The target was a transglutaminase-like superfamily protein from Micrococcaceae.

Target sequence: MSLPISRQPTVVPRRLFRFRTHAAVGVAWVMTLLPPTLLRSVLHGLSHPHRSTNTRQARLMRAAVCAVSARCAGEGCLQRSIAAFMLCRMEGHSPGWKTGYQLEPFAAHAWIEVDGVPIDEPHRIRSYVPVLTVAQPGETSNK

Starting binder sequence: SEADRRDKLNLAQHLQFRTNLRRKLREYTQAGDVGQARAHRFMLEGVLYNIPRIQARRRARAAA

Computed backbone of the complex, before any changes:
Amino acid sequence: MSLPISRQPTVVPRRLFRFRTHAAVGVAWVMTLLPPTLLRSVLHGLSHPHRSTNTRQARLMRAAVCAVSARCAGEGCLQRSIAAFMLCRMEGHSPGWKTGYQLEPFAAHAWIEVDGVPIDEPHRIRSYVPVLTVAQPGETSNK
Amino acid sequence: SEADRRDKLNLAQHLQFRTNLRRKLREYTQAGDVGQARAHRFMLEGVLYNIPRIQARRRARAAA
Repeated sequence: MSLPISRQPTVVPRRLFRFRTHAAVGVAWVMTLLPPTLLRSVLHGLSHPHRSTNTRQARLMRAAVCAVSARCAGEGCLQRSIAAFMLCRMEGHSPGWKTGYQLEPFAAHAWIEVDGVPIDEPHRIRSYVPVLTVAQPGETSNK
Repeated sequence: SEADRRDKLNLAQHLQFRTNLRRKLREYTQAGDVGQARAHRFMLEGVLYNIPRIQARRRARAAA
């Protein structure tokens, strides 16, 4: 039975969480100006192998950045994925991050993952070919 | 080897991604869509970074 007690999502004050969300969106905007390999290295360096990660928290973080940024809510998948990653890190979680492509029809996307599952993405994203990846730390290696 | 088979497929896919990304970058640049052009340039650079690394892995395997 997956334990719903781990669903006590944030204990931080709402004001602090809102501030962190705006900060994550701002930092993500700056980070999209970096070369992709530097961006991947930075995200990899920010990952923590012993941090708790779960799907519900990642979903909340992604939703929060979309609530404060029209770009993250819309066509800015790169900015959304980085902002969600950064907010997760600020809140003590360490998800995976990927960019990937489909050939037909051609499409490019960027997203965060928990335990190999893209967070709040269409199921089709699971068949995309990954190009840049930051692995989620192996705290739950249930493969 | 299975690892080489995966790299061969992955290289073929990356070469197709490169072609598509160059085309999309050209189209968005000509349309004046700065945001989409920047995003596709970013994505293209990631593909271009990977291609020689996949090739190098395959060469190293062939030399063993």

All structures and binding outcomes described here were predicted by computation, and none was measured in an assay.

## Round 1

Together, Q16V, K24W and Y49Q left the starting design a far weaker predicted binder. On the binder's first helix, Gln16 and Lys24 had rested against target Leu103 and Phe106, respectively, while Tyr49 on its second helix had met target Thr37. The variant could not be placed reliably on the target, so no new contacts were available to explain the loss. The starting design remained the incumbent.

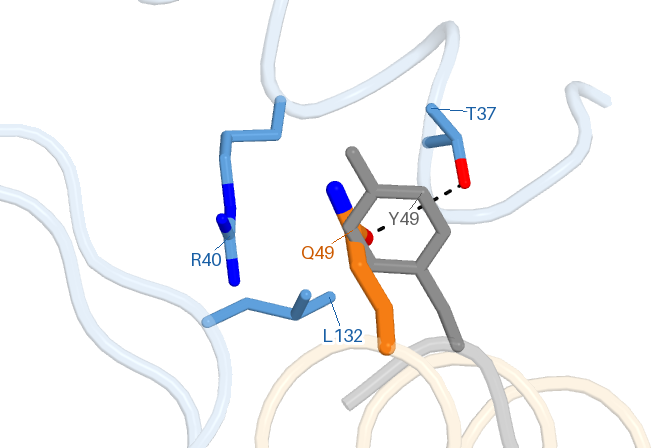
Y49Q is shown near target Thr37, Arg40 and Leu132, with the old side chain gray, the new one orange and target residues blue. Each close-up shows one of several predicted models, with close polar atoms joined by dashes; the discussion ignores those that don't recur across predictions.

## Round 2

As a variant of the incumbent, the design with H14I and L21V was predicted to be a much weaker binder. Both changes lay in the first helix, where binder His14 had contacted target Val131 and binder Leu21 had met target Tyr101 and Phe106. The new side chains were both beta-branched, which can destabilize a helix, but without a dependable model of the complex the cause stayed open.

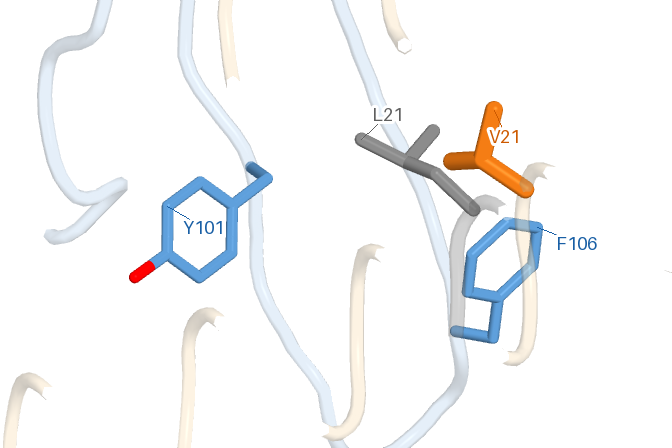
L21V is shown beside target Tyr101 and Phe106.

## Round 3

With F17Y, R38K and N50D, the binder was expected to bind far less tightly. Binder Phe17 had covered a hydrophobic patch formed by target Tyr101, Leu103, Phe106, Val129 and Val131. In the binder's second helix, Arg38 had touched target Leu33, and Asn50 had hydrogen-bonded to the backbone of target Val131. Aspartate lacks asparagine's amide donor and might not sustain that bond, but no trustworthy binding arrangement emerged to test the idea.

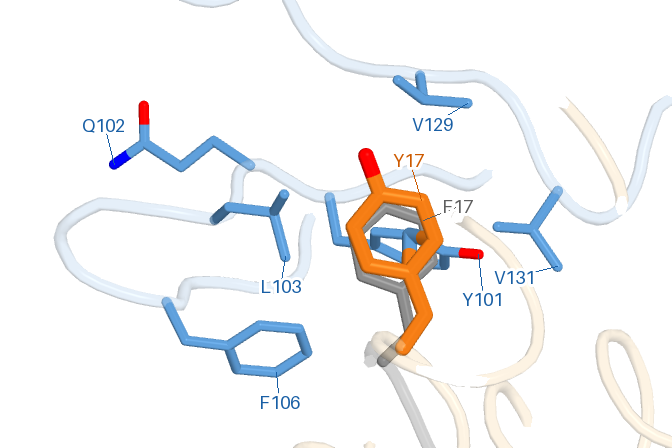
F17Y is shown among target Tyr101, Leu103, Phe106, Val129 and Val131.

## Round 4

The binder bearing A39F was predicted to engage the target far more tightly than the incumbent did. Binder Ala39, in the second helix, had made no consistent contact, whereas phenylalanine reached target Cys77, Leu78, Ala108 and His109. The ring probably filled space that a methyl group had left open, burying a largely nonpolar surface. As the only change, A39F accounted for the gain, and it was carried forward.

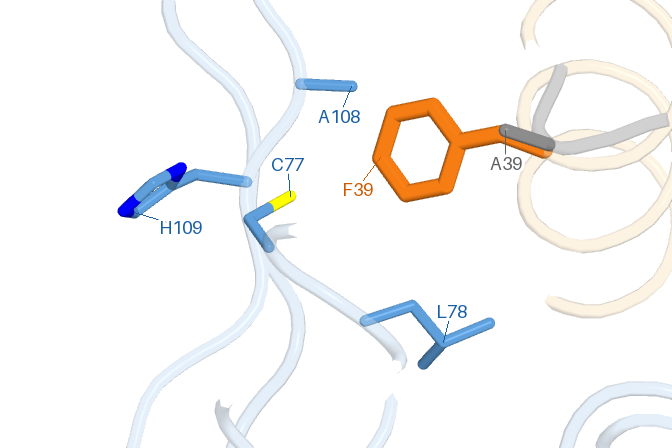
A39F is shown with target Cys77, Leu78, Ala108 and His109.

## Round 5

K24R, F42P and V47P left the design a much weaker binder in the prediction. Binder Arg24 still met target Phe106. Binder Pro42, however, kept only target Pro36, giving up the ring's contacts with target Leu39 and Leu78, and binder Pro47 lost valine's hold on target Tyr101 and Val131. The binder also shifted on the target. Proline cannot donate a backbone hydrogen bond, so the two prolines may have distorted the second helix as well as removing hydrophobic contact.

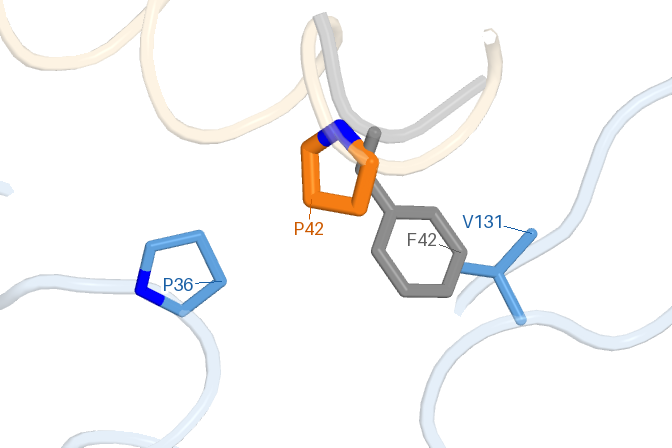
F42P is shown near target Pro36 and Val131, with the old binder superimposed on the new pose.

## Round 6

The N20W and G46V variant of the incumbent was modelled as an about equally effective binder and was not retained. Binder Trp20 kept asparagine's contact with target Phe106 and added Ala107. Binder Gly46 had only grazed target Pro36 and Val131, whereas valine settled against both and against target Leu132. These additions may have been offset in the first helix, where binder Phe17 lost target Leu103 and Val129, and binder Leu21 lost target Tyr101.

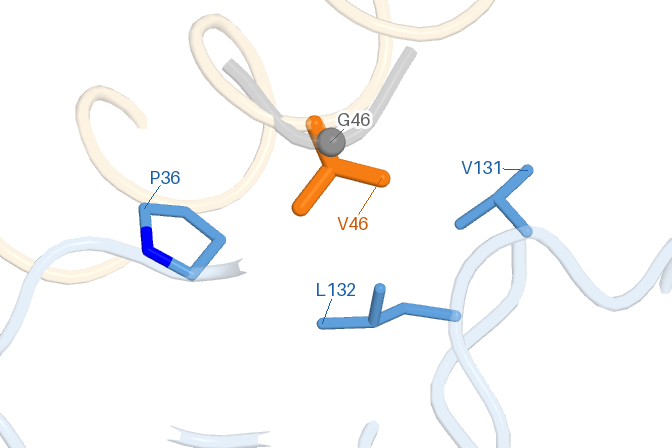
G46V is shown with target Pro36, Val131 and Leu132.

## Round 7

With L21F, F39S and F42L, binding was expected to be far weaker. Binder Ser39 retained only target Leu78 from the site the ring had occupied, and binder Leu42 exchanged target Pro36 for Thr32. Binder Phe21 added target Ala108 to its existing neighbours. Given round 4, the return to a small side chain at position 39 was a likely contributor, although it was not isolated here.

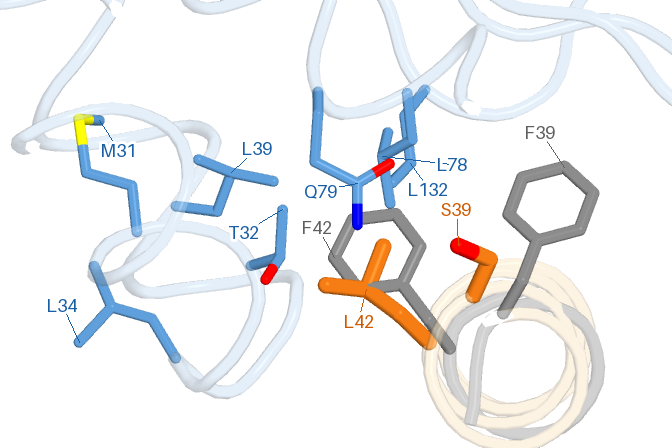
F42L and F39S are shown near target Thr32, Leu39, Leu78 and Leu132.

## Round 8

The binder bearing M43R was computed to engage the target about as tightly as the incumbent, which stayed in place. In the second helix, binder Arg43 still lay against target Tyr101 and Ala108, but lost the contact with target Thr99 and the backbone hydrogen bond to Tyr101. Binder Phe39 also lost target Cys77, Leu78 and Ala108. Arginine's aliphatic stem may have partly substituted for methionine, but the contacts did not fully explain why so little changed.

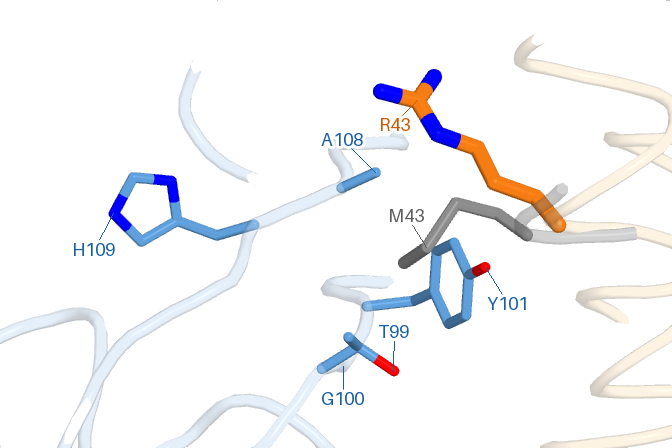
M43R is shown with target Thr99, Gly100, Tyr101, Ala108 and His109.

## Round 9

Y49E left the design a roughly equally good predicted binder and was not carried forward. Binder Tyr49 had leaned on target Thr37, and glutamate instead hydrogen-bonded to that residue's backbone and side chain. Threonine offers both nonpolar surface and polar partners, so the two kinds of interaction were plausibly of similar value.

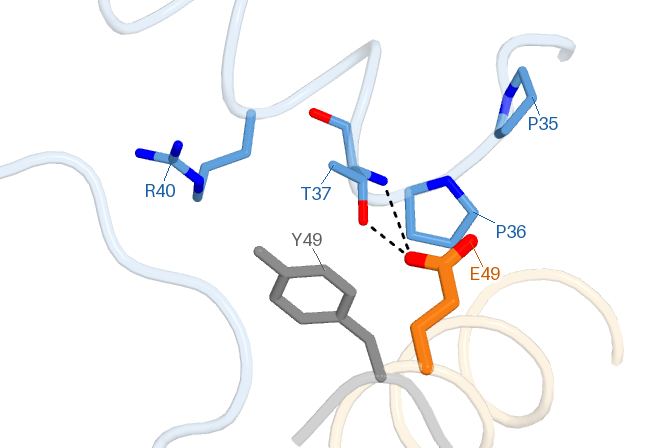
Y49E is shown beside target Pro35, Pro36, Thr37 and Arg40.

## Round 10

As a variant of the incumbent, the design with F17D, F39V and F42I was a far weaker predicted binder. The changes removed the rings that had covered target Tyr101 and Leu103, Cys77 and Ala108, and Pro36 and Leu39, respectively. No reliable complex was obtained. Reduced hydrophobic bulk and a charge facing a nonpolar patch were both plausible causes, but their effects could not be separated.

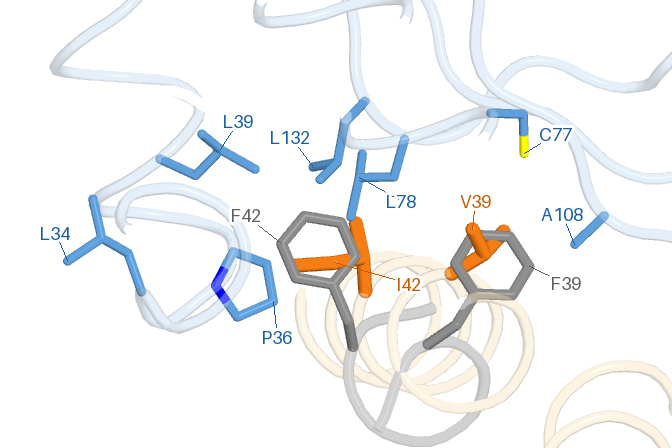
F42I and F39V are shown near target Pro36, Leu39, Cys77, Leu78 and Ala108.

## Round 11

With F17W and L21V, the binder was expected to bind about as tightly, and the incumbent stood. Binder Trp17 kept target Tyr101 and Val129 while trading Leu103 for Val131. Binder Val21 preserved leucine's contacts with target Tyr101 and Phe106. Valine was therefore tolerated here, suggesting that the loss in round 2 involved H14I or the different sequence background.

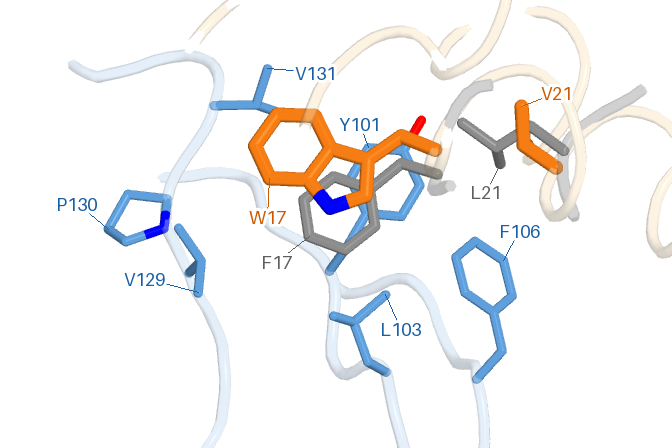
F17W and L21V are shown with target Tyr101, Leu103, Phe106, Val129 and Val131.

## Round 12

The binder bearing Q16A, F17Y and Q36N was predicted to engage the target more tightly than the incumbent did, and all three changes were kept. In the second helix, binder Gln36 had only brushed target Glu75, whereas the shorter asparagine hydrogen-bonded to it. Binder Ala16 still touched target Leu103, and binder Tyr17 held target Tyr101 and Leu103 but released Val129. Binder Met43 lost its backbone hydrogen bond to target Tyr101.

The Glu75 bond and alanine's preference for helices may both have helped, but neither was tested alone. The result also showed that F17Y, part of the loss in round 3, could be accommodated in another setting.

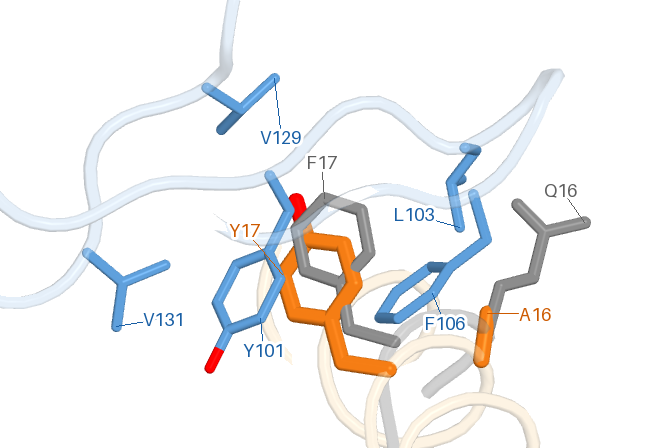
F17Y and Q16A are shown near target Tyr101, Leu103, Phe106, Val129 and Val131.

## Round 13

N20D, R38F and F39Y left the design a far weaker computed binder. In the incumbent, Asn20 had touched target Phe106, Arg38 had hydrogen-bonded to target Thr32, and Phe39 had occupied the site around target Leu78 and Ala108. The changes introduced a charge, removed a hydrogen-bond donor and added a hydroxyl that might be costly to bury. Any of these could have mattered, but the variant's position on the target was too uncertain to tell.

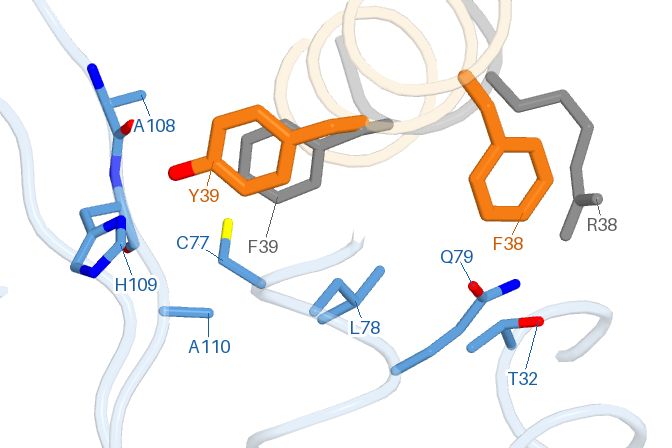
F39Y and R38F are shown with target Thr32, Cys77, Leu78, Ala108 and His109.

## Round 14

The N10L and Y17A variant was modelled as a stronger binder of the target and became the incumbent. Binder Asn10 had made no consistent contact, and leucine only skimmed target Tyr101 and Val129. Binder Ala17 kept target Tyr101 but lost Leu103. Nearby, binder Gln13 gained contacts with both Tyr101 and Leu103 and a backbone hydrogen bond to Tyr101, while binder Leu21 and Met43 lost touch with that tyrosine.

Removing the ring may have let target Tyr101 settle differently against the first helix, although the share due to each change was unknown.

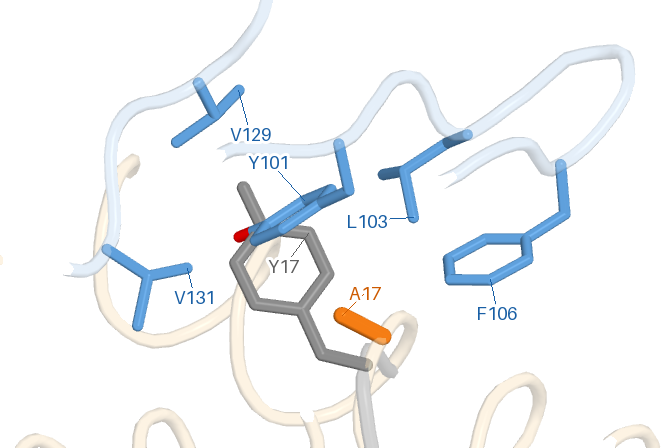
Y17A is shown among target Tyr101, Leu103, Phe106, Val129 and Val131.

## Round 15

With Q13R and F39I, the binder was expected to bind roughly as tightly as before, so neither change was kept. Binder Arg13 preserved the backbone hydrogen bond to target Tyr101, though it lost target Val129. Binder Ile39 reached the same target residues as phenylalanine, and binder Val34 and Arg38 gained contacts with target Trp29. A bulky aliphatic side chain thus appeared able to serve at position 39, at least in this combination.

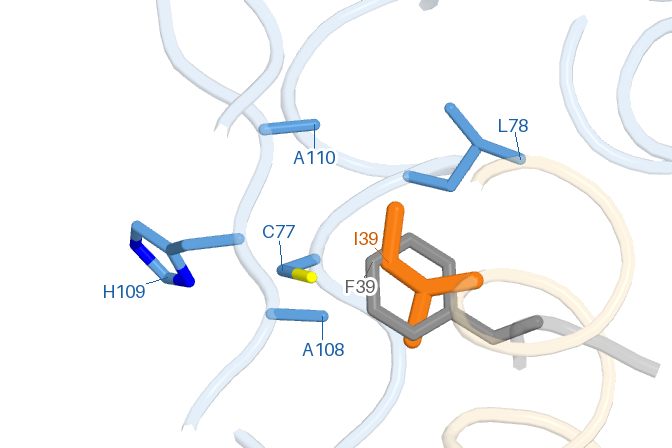
F39I is shown with target Cys77, Leu78, Ala108, His109 and Ala110.

## Round 16

The binder bearing H14M, N20W and M43Y was predicted to engage the target far less tightly than the incumbent did. Binder Met14 kept the backbone hydrogen bond to target Tyr101 but lost the additional one made by histidine's side chain. Binder Tyr43 bonded to the backbone of target His109 while giving up target Gly100 and Val131. Binder Trp20 stayed on target Phe106, which binder Lys24 no longer reached. Because N20W had been tolerated in round 6, the other two changes were the likelier causes, though the background differed.

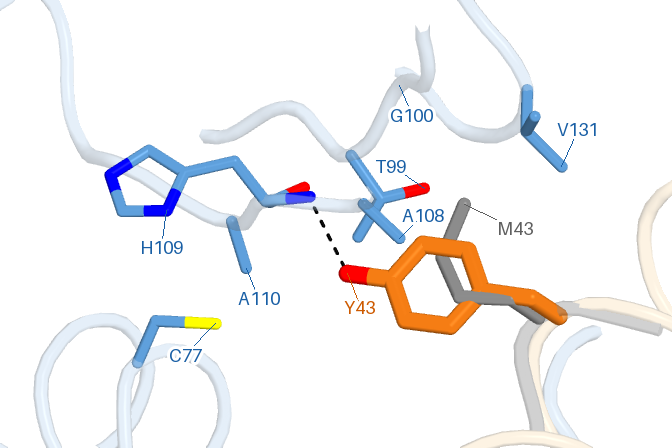
M43Y is shown near target Thr99, Gly100, Ala108, His109 and Val131.

## Final design and target preferences

The best design was the incumbent from round 14, which carried N10L, Q16A, F17A, Q36N and A39F relative to the start. It was predicted to bind far more tightly than the starting design, and its interface was modelled with confidence.

Final sequence: SEADRRDKLLLAQHLAARTNLRRKLREYTQAGDVGNARFHRFMLEGVLYNIPRIQARRRARAAA

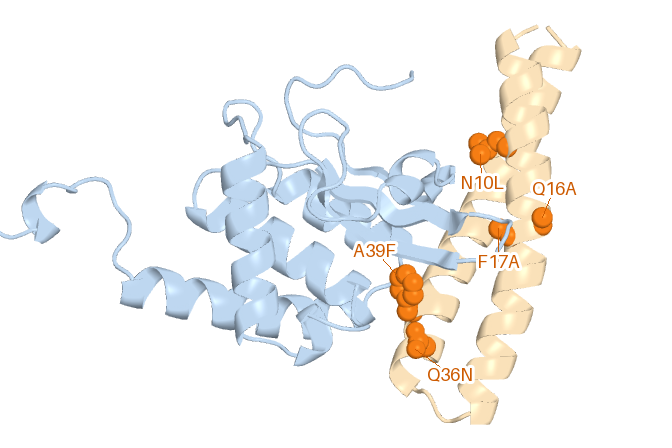
The whole final complex is shown with the target pale blue, the binder pale orange and side chains that differ from the start as orange spheres.

The predictions most clearly favored a bulky hydrophobic side chain at binder position 39, facing target Cys77, Leu78, Ala108 and His109. Phenylalanine gave the only isolated gain, and isoleucine appeared adequate. Serine, valine and tyrosine occurred only in combinations predicted to be far weaker, as did every replacement of binder Phe42, which finally covered target Pro36, Leu39, Leu78 and Leu132. Binder Met43 and Val47 extended this nonpolar face toward target Val131.

Along the first helix, the predictions favored close contact with target Tyr101, Leu103 and Phe106. A ring at binder position 17 was dispensable: the best design combined Leu10 and small residues at 16 and 17 with hydrogen bonds from binder Gln13 and His14 to target Tyr101. On the second helix, it used the amides of binder Asn36 and Asn50 to bond with target Glu75 and the Val131 backbone. Binder position 49 accepted tyrosine or glutamate, and position 43 accepted methionine or arginine.

The predictions argued against prolines in the second helix, shrinking the hydrophobic side chains at binder positions 39 and 42, replacing binder His14, and placing aspartate at binder positions 17, 20 or 50. Apart from the need for bulk at position 39, these cautions rested on combined changes whose individual effects remained unresolved.